Q: The target is a nuclear transport factor 2 family protein from Acidimicrobiales, possibly one domain of it: MDAPNPEVTQAVVDRVLIDSLQRAYADGVTRRSWGDVASLFLPDATVSLDLVTRPSIELDGPDAIVGFIGPAVDDFEFFEFAIVNSYVDLWPGADPTLATSRVFMCELRVPRGSKERSDAFGRYDDTYRKVDGTWRIASRRYRSLARFPDGTIHPFGG

The starting design is an 88-residue minibinder: MGRLRFVNLSFKITEEQFERAKEAFRAVFPPPREPAEVLVFRVRDPEGKVKLVAMMLRSPETGERRAVLVDPERDRYEEAPAELYSPL

In silico complex, binder last:
């Protein structure tokens, strides 16, 4: 097969770059490197944390995002962020600077002072923007799907 | 009451709202014996109404979380269960 046309080549590049961005988030949170995590978000990025049965938490800007998440992760002696699966939709409306994703993820955790796992499973609905050749997270909606051992299961397909 | 450091976690919170949240937290909880940080952020209820929360994640004395829910439209506040605002 001859070389792919430029549009196909760019789609492959953009998909790899966004996948890498998602992995950088998982890596940074697991390492608790909040400066690295903050750098993955646009200055005007927003995050909504929806635990379904509670008021959603609204965070605006990278410093707010890591300023909330960082101290919350400190509750855990062990904390590992895992991407279970990711689906990326490139260029909605044929705009090459935009992308969206649906990421199923989990947090594998042991609270400080505990011997028991406290795992959380959720879904990110993210949007991304490409600015000066760099993709960053523009918005994220987190929805809790399940928590163990002490949590309600909220199936996505409802 | 220089023992509390309040951190604004949203560029959508006005200076007036931030000051109200600080005042509400101080009115509900006695000052800690050691320096502590209080996060101020927005929450949205199922009806879509936005309120503010001022939350100390870990009291220096007990390690417990403390939260105040602030209704900026009605200038009202109340102590709130901190576990409602801990997503982890």
């Amino acid at each position: 097969m001859d070389a792919p046309n430029p549009e196909v080549t760019q789609a492959v590049v953009d998909r790899v770059l966004i996948d890498s961005l998602q992995r950088a988030y998982a890596d940074g949170v697991t390492r608790r490197s909040w400066g690295d995590v903050a750098s993955l978000f646009l200055p005007d990025a927003t995050v909504s944390l929806d635990l379904v049965t509670r008021p959603s938490i609204e965070l605006d800007g990278p410093d707010a995002i890591v300023g909330f998440i960082g101290p919350a992760v400190d509750d855990f002696e062990f904390f590992e962020f895992a991407i279970v699966n990711s689906y990326v939709d490139l260029w909605p409306g044929a705009d090459p600077t935009l992308a969206t994703s649906r990421v199923f993820m989990c947090e594998l955790r042991v609270p400080r002072g505990s011997k028991e796992r406290s795992d959380a499973f959720g879904r990110y609905d993210d949007t991304y923007r490409k600015v000066d050749g760099t993709w960053r997270i523009a918005s994220r909606r987190y929805r809790s799907l399940a928590r163990f051992p002490d949590g309600t299961i909220h199936p996505f397909g409802g | 009451m220089g023992r509390l450091r309040f951190v604004n976690l949203s560029f959508k919170i006005t200076e007036e709202q931030f000051e109200r949240a600080k005042e509400a937290f101080r009115a509900v909880f006695p000052p800690p014996r050691e320096p502590a940080e209080v996060l101020v952020f927005r929450v949205r209820d199922p009806e879509g109404k936005v309120k503010l929360v001022a939350m100390m994640l870990r009291s220096p004395e007990t390690g417990e979380r403390r939260a105040v829910l602030v209704d900026p439209e009605r200038d009202r506040y109340e102590e709130a269960p901190a576990e409602l605002y801990s997503p982890l």

Where do they meet?

A: Binder strand 2 pairs with the target backbone at S56 and E58, and binder loop 9–12 lies over target D60. The binder's tail reaches target F68, A72 and F76, while binder R58 and R65 form salt bridges with target D75. All structures and binding effects here are computed, not measured.

Q: What does the first step, F11R+I13Y+L88F in the binder, do?

A: Predicted affinity is about unchanged. Binder R11 trades packing on target D44, D60 and G61 for a hydrogen bond to the P43 backbone. Binder F88 reaches further than leucine, adding target V73, F79 and E107, while position 13 has no steady contact either way. Gains and losses may cancel, and the start is kept.

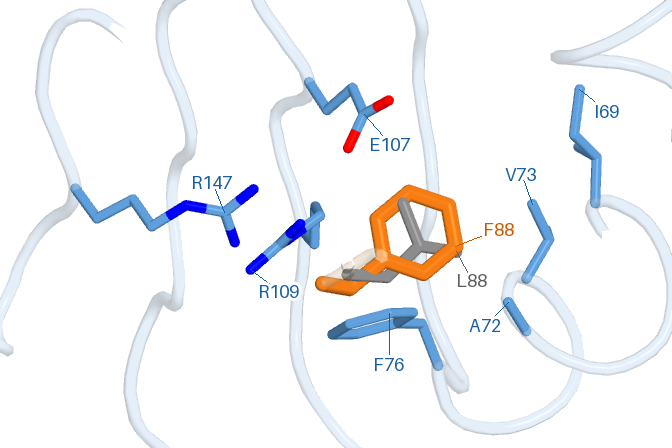
L88F near target A72, V73 and F76, with the old side chain gray, the new one orange and target residues blue. Only one of the repeated predictions is pictured each time, with dashes for its possible hydrogen bonds; the description keeps to bonds found in a majority of the models.

Q: And S10D+E83I+L84Y?

A: This is expected to be a weaker binder. Binder S10's hydrogen bond to target D60 gives way to two neighboring negative charges, which probably repel. Binder positions 83 and 84 also leave target R54 for T53, so the cause may be shared.

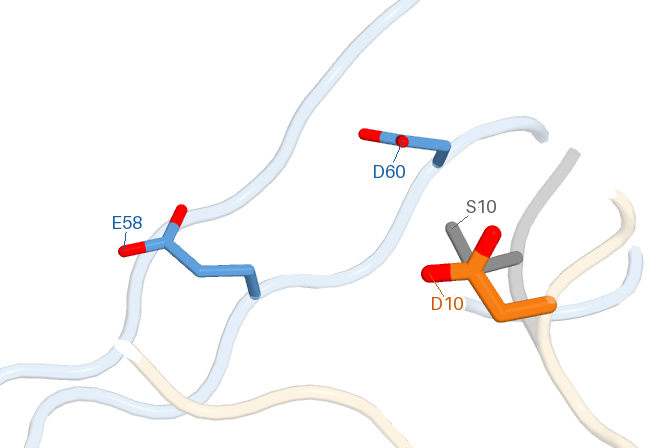
S10D beside target E58 and D60.

Q: How about P46R+L84E+L88Y?

A: Predicted affinity rises, making this the best design so far. Binder E84 packs on target P55 as well as R54, whose charge it may complement. Binder Y88 keeps target A72 and F76 and adds R109, a plausible partner for an aromatic ring with a polar tip. Position 46 has no steady contact before or after. All three mutations carry forward, with none individually credited.

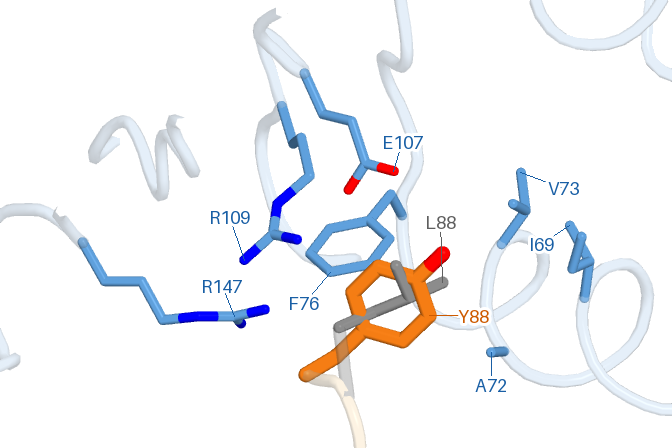
L88Y among target A72, F76 and R109.

Q: What follows from D75G, in binder strand 5?

A: The result is expected to be a stronger binder and becomes the best design so far. Neither residue touches the target steadily, so the effect seems indirect. Binder L9 and F11 gain backbone hydrogen bonds to target D60, and L9 trades target G67 for L59, though the loop sheds some other packing. Glycine may let the fold settle differently.

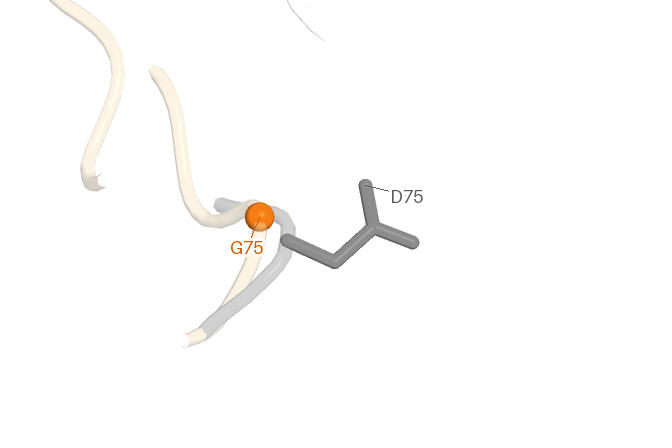
D75G, with no target residue close enough to draw.

Q: With G75 in place, what about S59N+E84L+Y85F?

A: Predicted affinity falls. Binder L84 only grazes target R54, where glutamate packs, although binder F85 sits more firmly on target P55 than tyrosine does. Position 59 stays off the interface. The binder's new backbone bonds to target D60 also disappear, offering another possible cause.

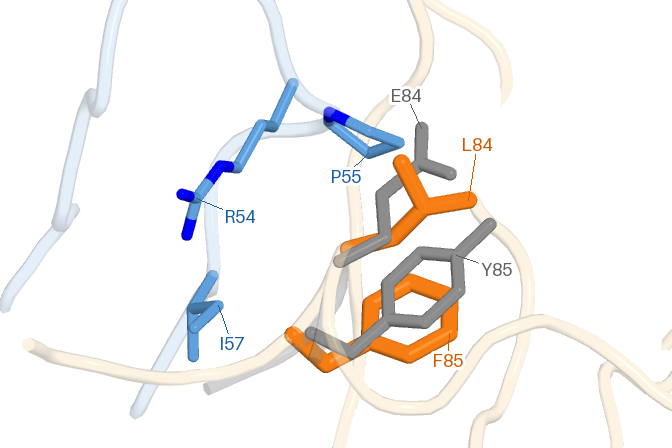
Y85F and E84L near target R54, P55 and I57.

Q: Does A36V, in strand 2, matter?

A: It lowers predicted affinity. Neither side chain has a steady target contact, but binder L9 and F11 again lose their backbone bonds to target D60. The branched valine may disturb the binder's own packing.

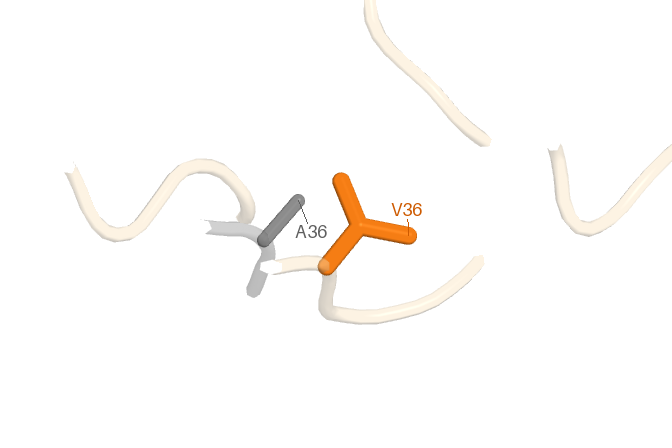
A36V, with no target residue within drawing range.

Q: And the loop mutation R33D?

A: A weaker binder is expected. Position 33 makes no steady contact in either form and the interface looks the same, so the contacts leave this unexplained.

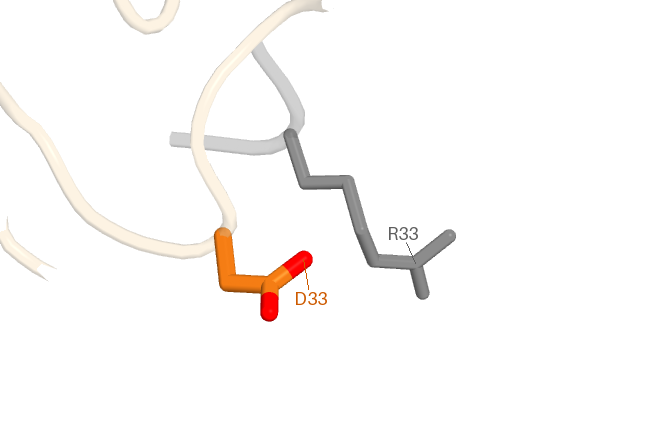
R33D, with no target residue near enough to show.

Q: What happens with F11Y+L39N+V43A?

A: Predicted affinity holds about level, and the best design so far stays. Binder Y11 gains packing and a hydrogen bond at target D44 but loses the backbone bond to D60. In binder strand 2, N39 gives up target F68, and A43 gives up I57 and barely reaches P55. Gains, including a salt bridge from binder R42 to target D60, may offset the lost hydrophobic contact.

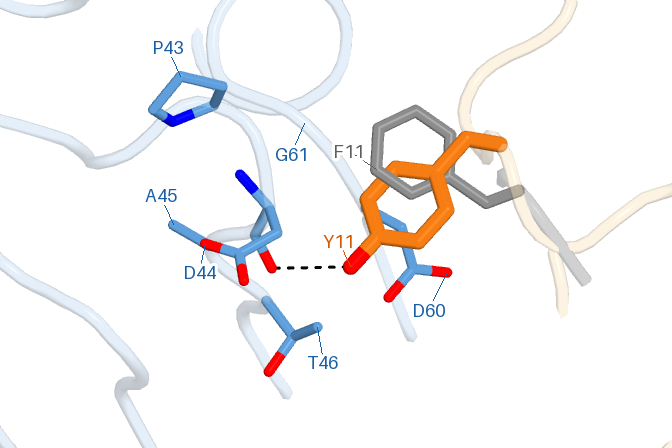
F11Y beside target D44, D60 and G61.

Q: What about E83D+S86R+Y88V in the tail?

A: Predicted affinity drops. Binder D83 preserves the backbone hydrogen bond to target R54, but binder R86 loses the one that serine makes. Binder V88 keeps target R109 while losing A72 and F76, probably because it is too short to span them.

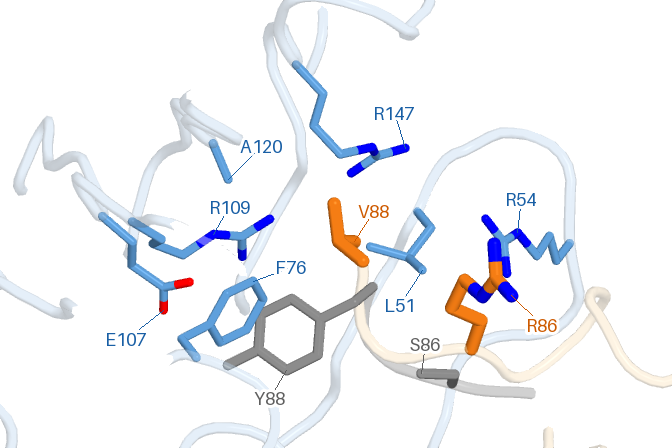
Y88V and S86R near target R54, F76 and R109.

Q: How does R42K+V43I+R58E fare?

A: It is expected to be a much weaker binder. Binder K42 keeps the strand pairing, with its salt bridge moving from target E58 to D60, and binder I43 packs much as valine does. Binder E58, however, loses arginine's salt bridges to target D74 and D75. Reversing the charge by this acidic patch is the likeliest cause, though it is not isolated.

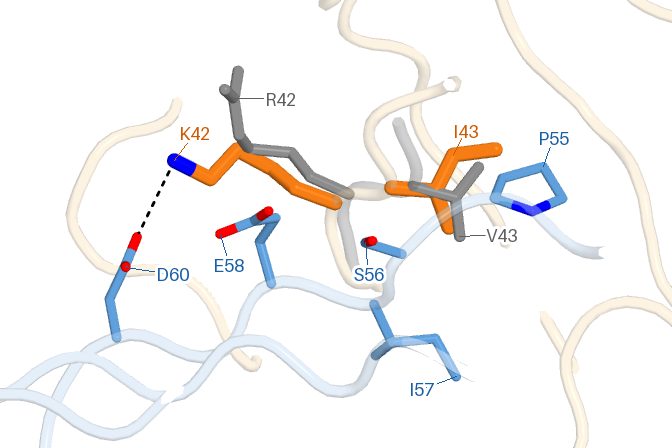
R42K and V43I along target P55 to D60.

Q: And V43E+E83F+Y88F?

A: Predicted affinity declines. Binder E43 exchanges packing on target I57 for a salt bridge with R54, and binder F83 packs on that arginine but loses its backbone bond to it. The tail shifts: binder F88 moves to target I69, Y124 and Y142, and binder P87 loses target F68 and R147. The new contacts apparently do not repay the old.

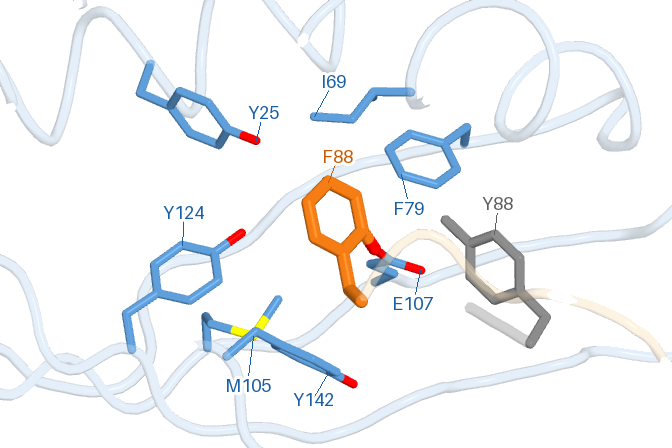
Y88F near target I69, Y124 and Y142, with the old binder laid onto the new pose.

Q: What does F11H+F41I+S86Q do?

A: Predicted affinity falls sharply. Binder H11 only brushes target D60, where phenylalanine packs and makes a backbone bond, and binder Q86 loses serine's backbone bond to target R54. Binder I41 still touches target I57 and F68, but may fill that space less well than a ring. Any of these could contribute.

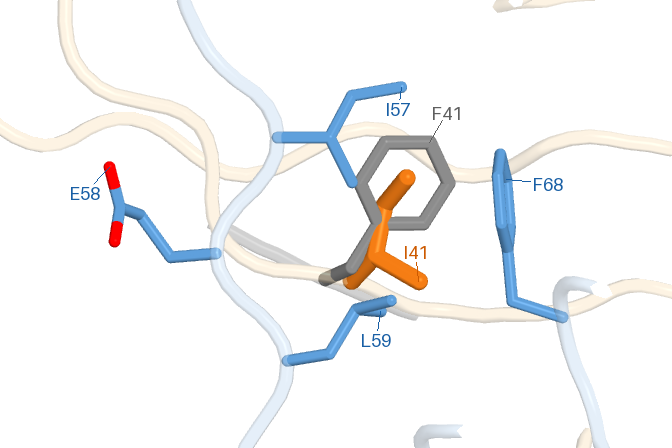
F41I beside target I57 and F68.

Q: What about E84D+P87F+Y88Q?

A: This gives a weaker predicted binder. The shorter binder D84 scarcely reaches target R54. Binder F87 keeps proline's contacts and adds target L49, while binder Q88 loses target A72 and R109 but hydrogen bonds to target D75. Losing the terminal ring, or proline's rigidity, may outweigh the additions.

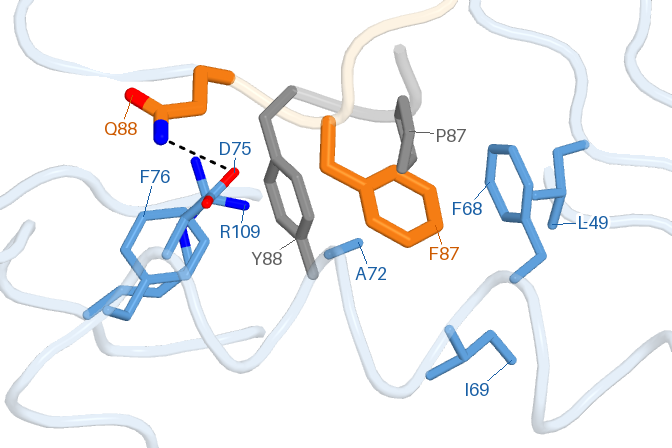
Y88Q and P87F near target L49, F68, A72 and D75.

Q: And L39F alone?

A: Predicted affinity drops steeply. Binder L39 packs on target F68, whereas phenylalanine lands on P71 instead. Since the smaller asparagine also loses F68 yet is tolerated in combination, excess bulk seems a better explanation than the lost contact alone.

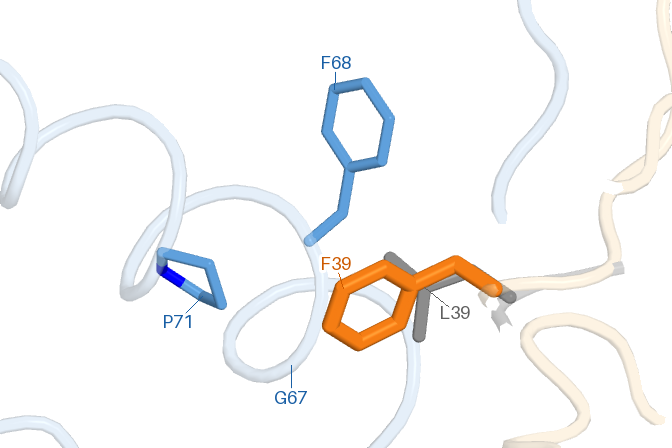
L39F near target G67, F68 and P71.

Q: What does S10G change?

A: The design is expected to bind more weakly. Glycine lacks the hydroxyl that serine can offer target D60, and the backbone bonds from binder L9 and F11 vanish too. Together with the aspartate variant, this suggests that serine's hydrogen bond helps seat the loop.

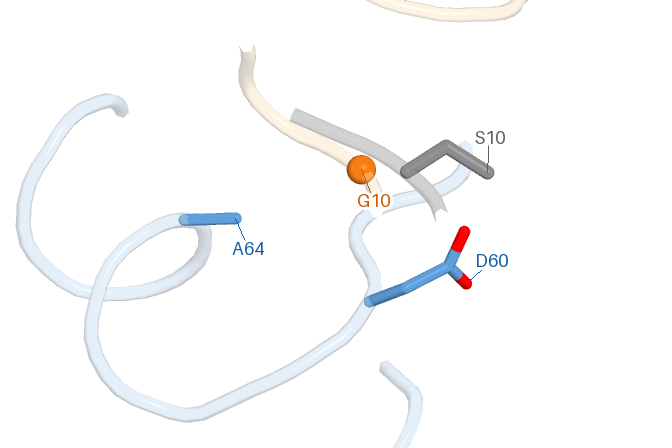
S10G beside target D60 and A64.

Q: And F41L?

A: A far weaker binder is expected. Binder L41 retains target I57 but loses F68, and the binder loop's backbone bonds to target D60 go as well. Isoleucine also appears in a much weaker predicted binder despite touching both I57 and F68, so the ring's size and shape probably matter.

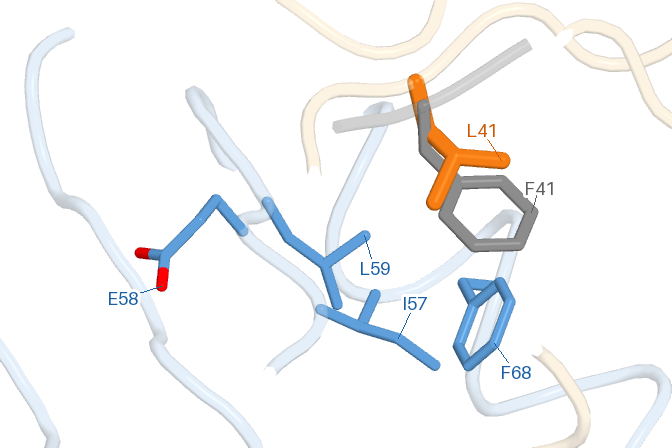
F41L near target I57 and F68.

Q: Which design is best overall?

A: The one carrying P46R+D75G+L84E+L88Y. It is expected to be a much stronger binder than the start, and its interface is predicted with confidence.

Its sequence is: MGRLRFVNLSFKITEEQFERAKEAFRAVFPPPREPAEVLVFRVRDREGKVKLVAMMLRSPETGERRAVLVDPERGRYEEAPAEEYSPY

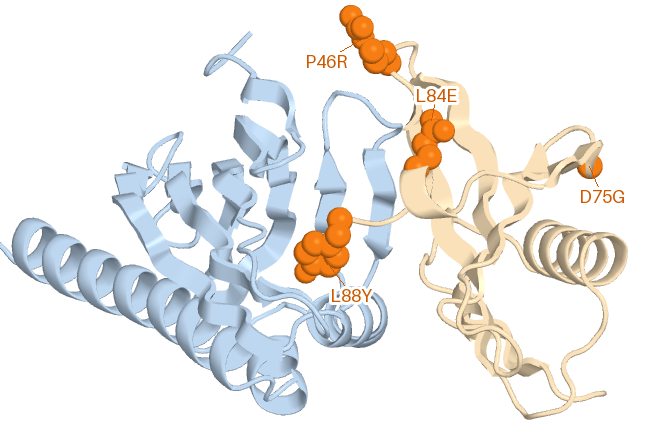
The final complex, with the target pale blue, the binder pale orange and side chains that differ from the start as orange spheres.

Q: What does this target want from a binder?

A: The predictions favor a strand paired with target S56 and E58 through binder R44 and R42, with phenylalanine at binder 41 covering target I57 and F68, and leucine at 39. They favor serine at binder 10 and a loop backbone bonded to target D60, apparently helped by glycine at binder 75. On evidence from combined mutations, they also favor arginine at binder 58 facing target D74 and D75, and a tail with E84 and S86 at target R54, P87 at F68, and Y88 spanning A72, F76 and R109.

They disfavor extra bulk at binder 39, aliphatic replacements at 41, glycine at 10, and probably acids at 10 or 58 and nonaromatic replacements for Y88. Even away from the interface, A36V and R33D lower predicted affinity, so a position without target contacts is not automatically free to change.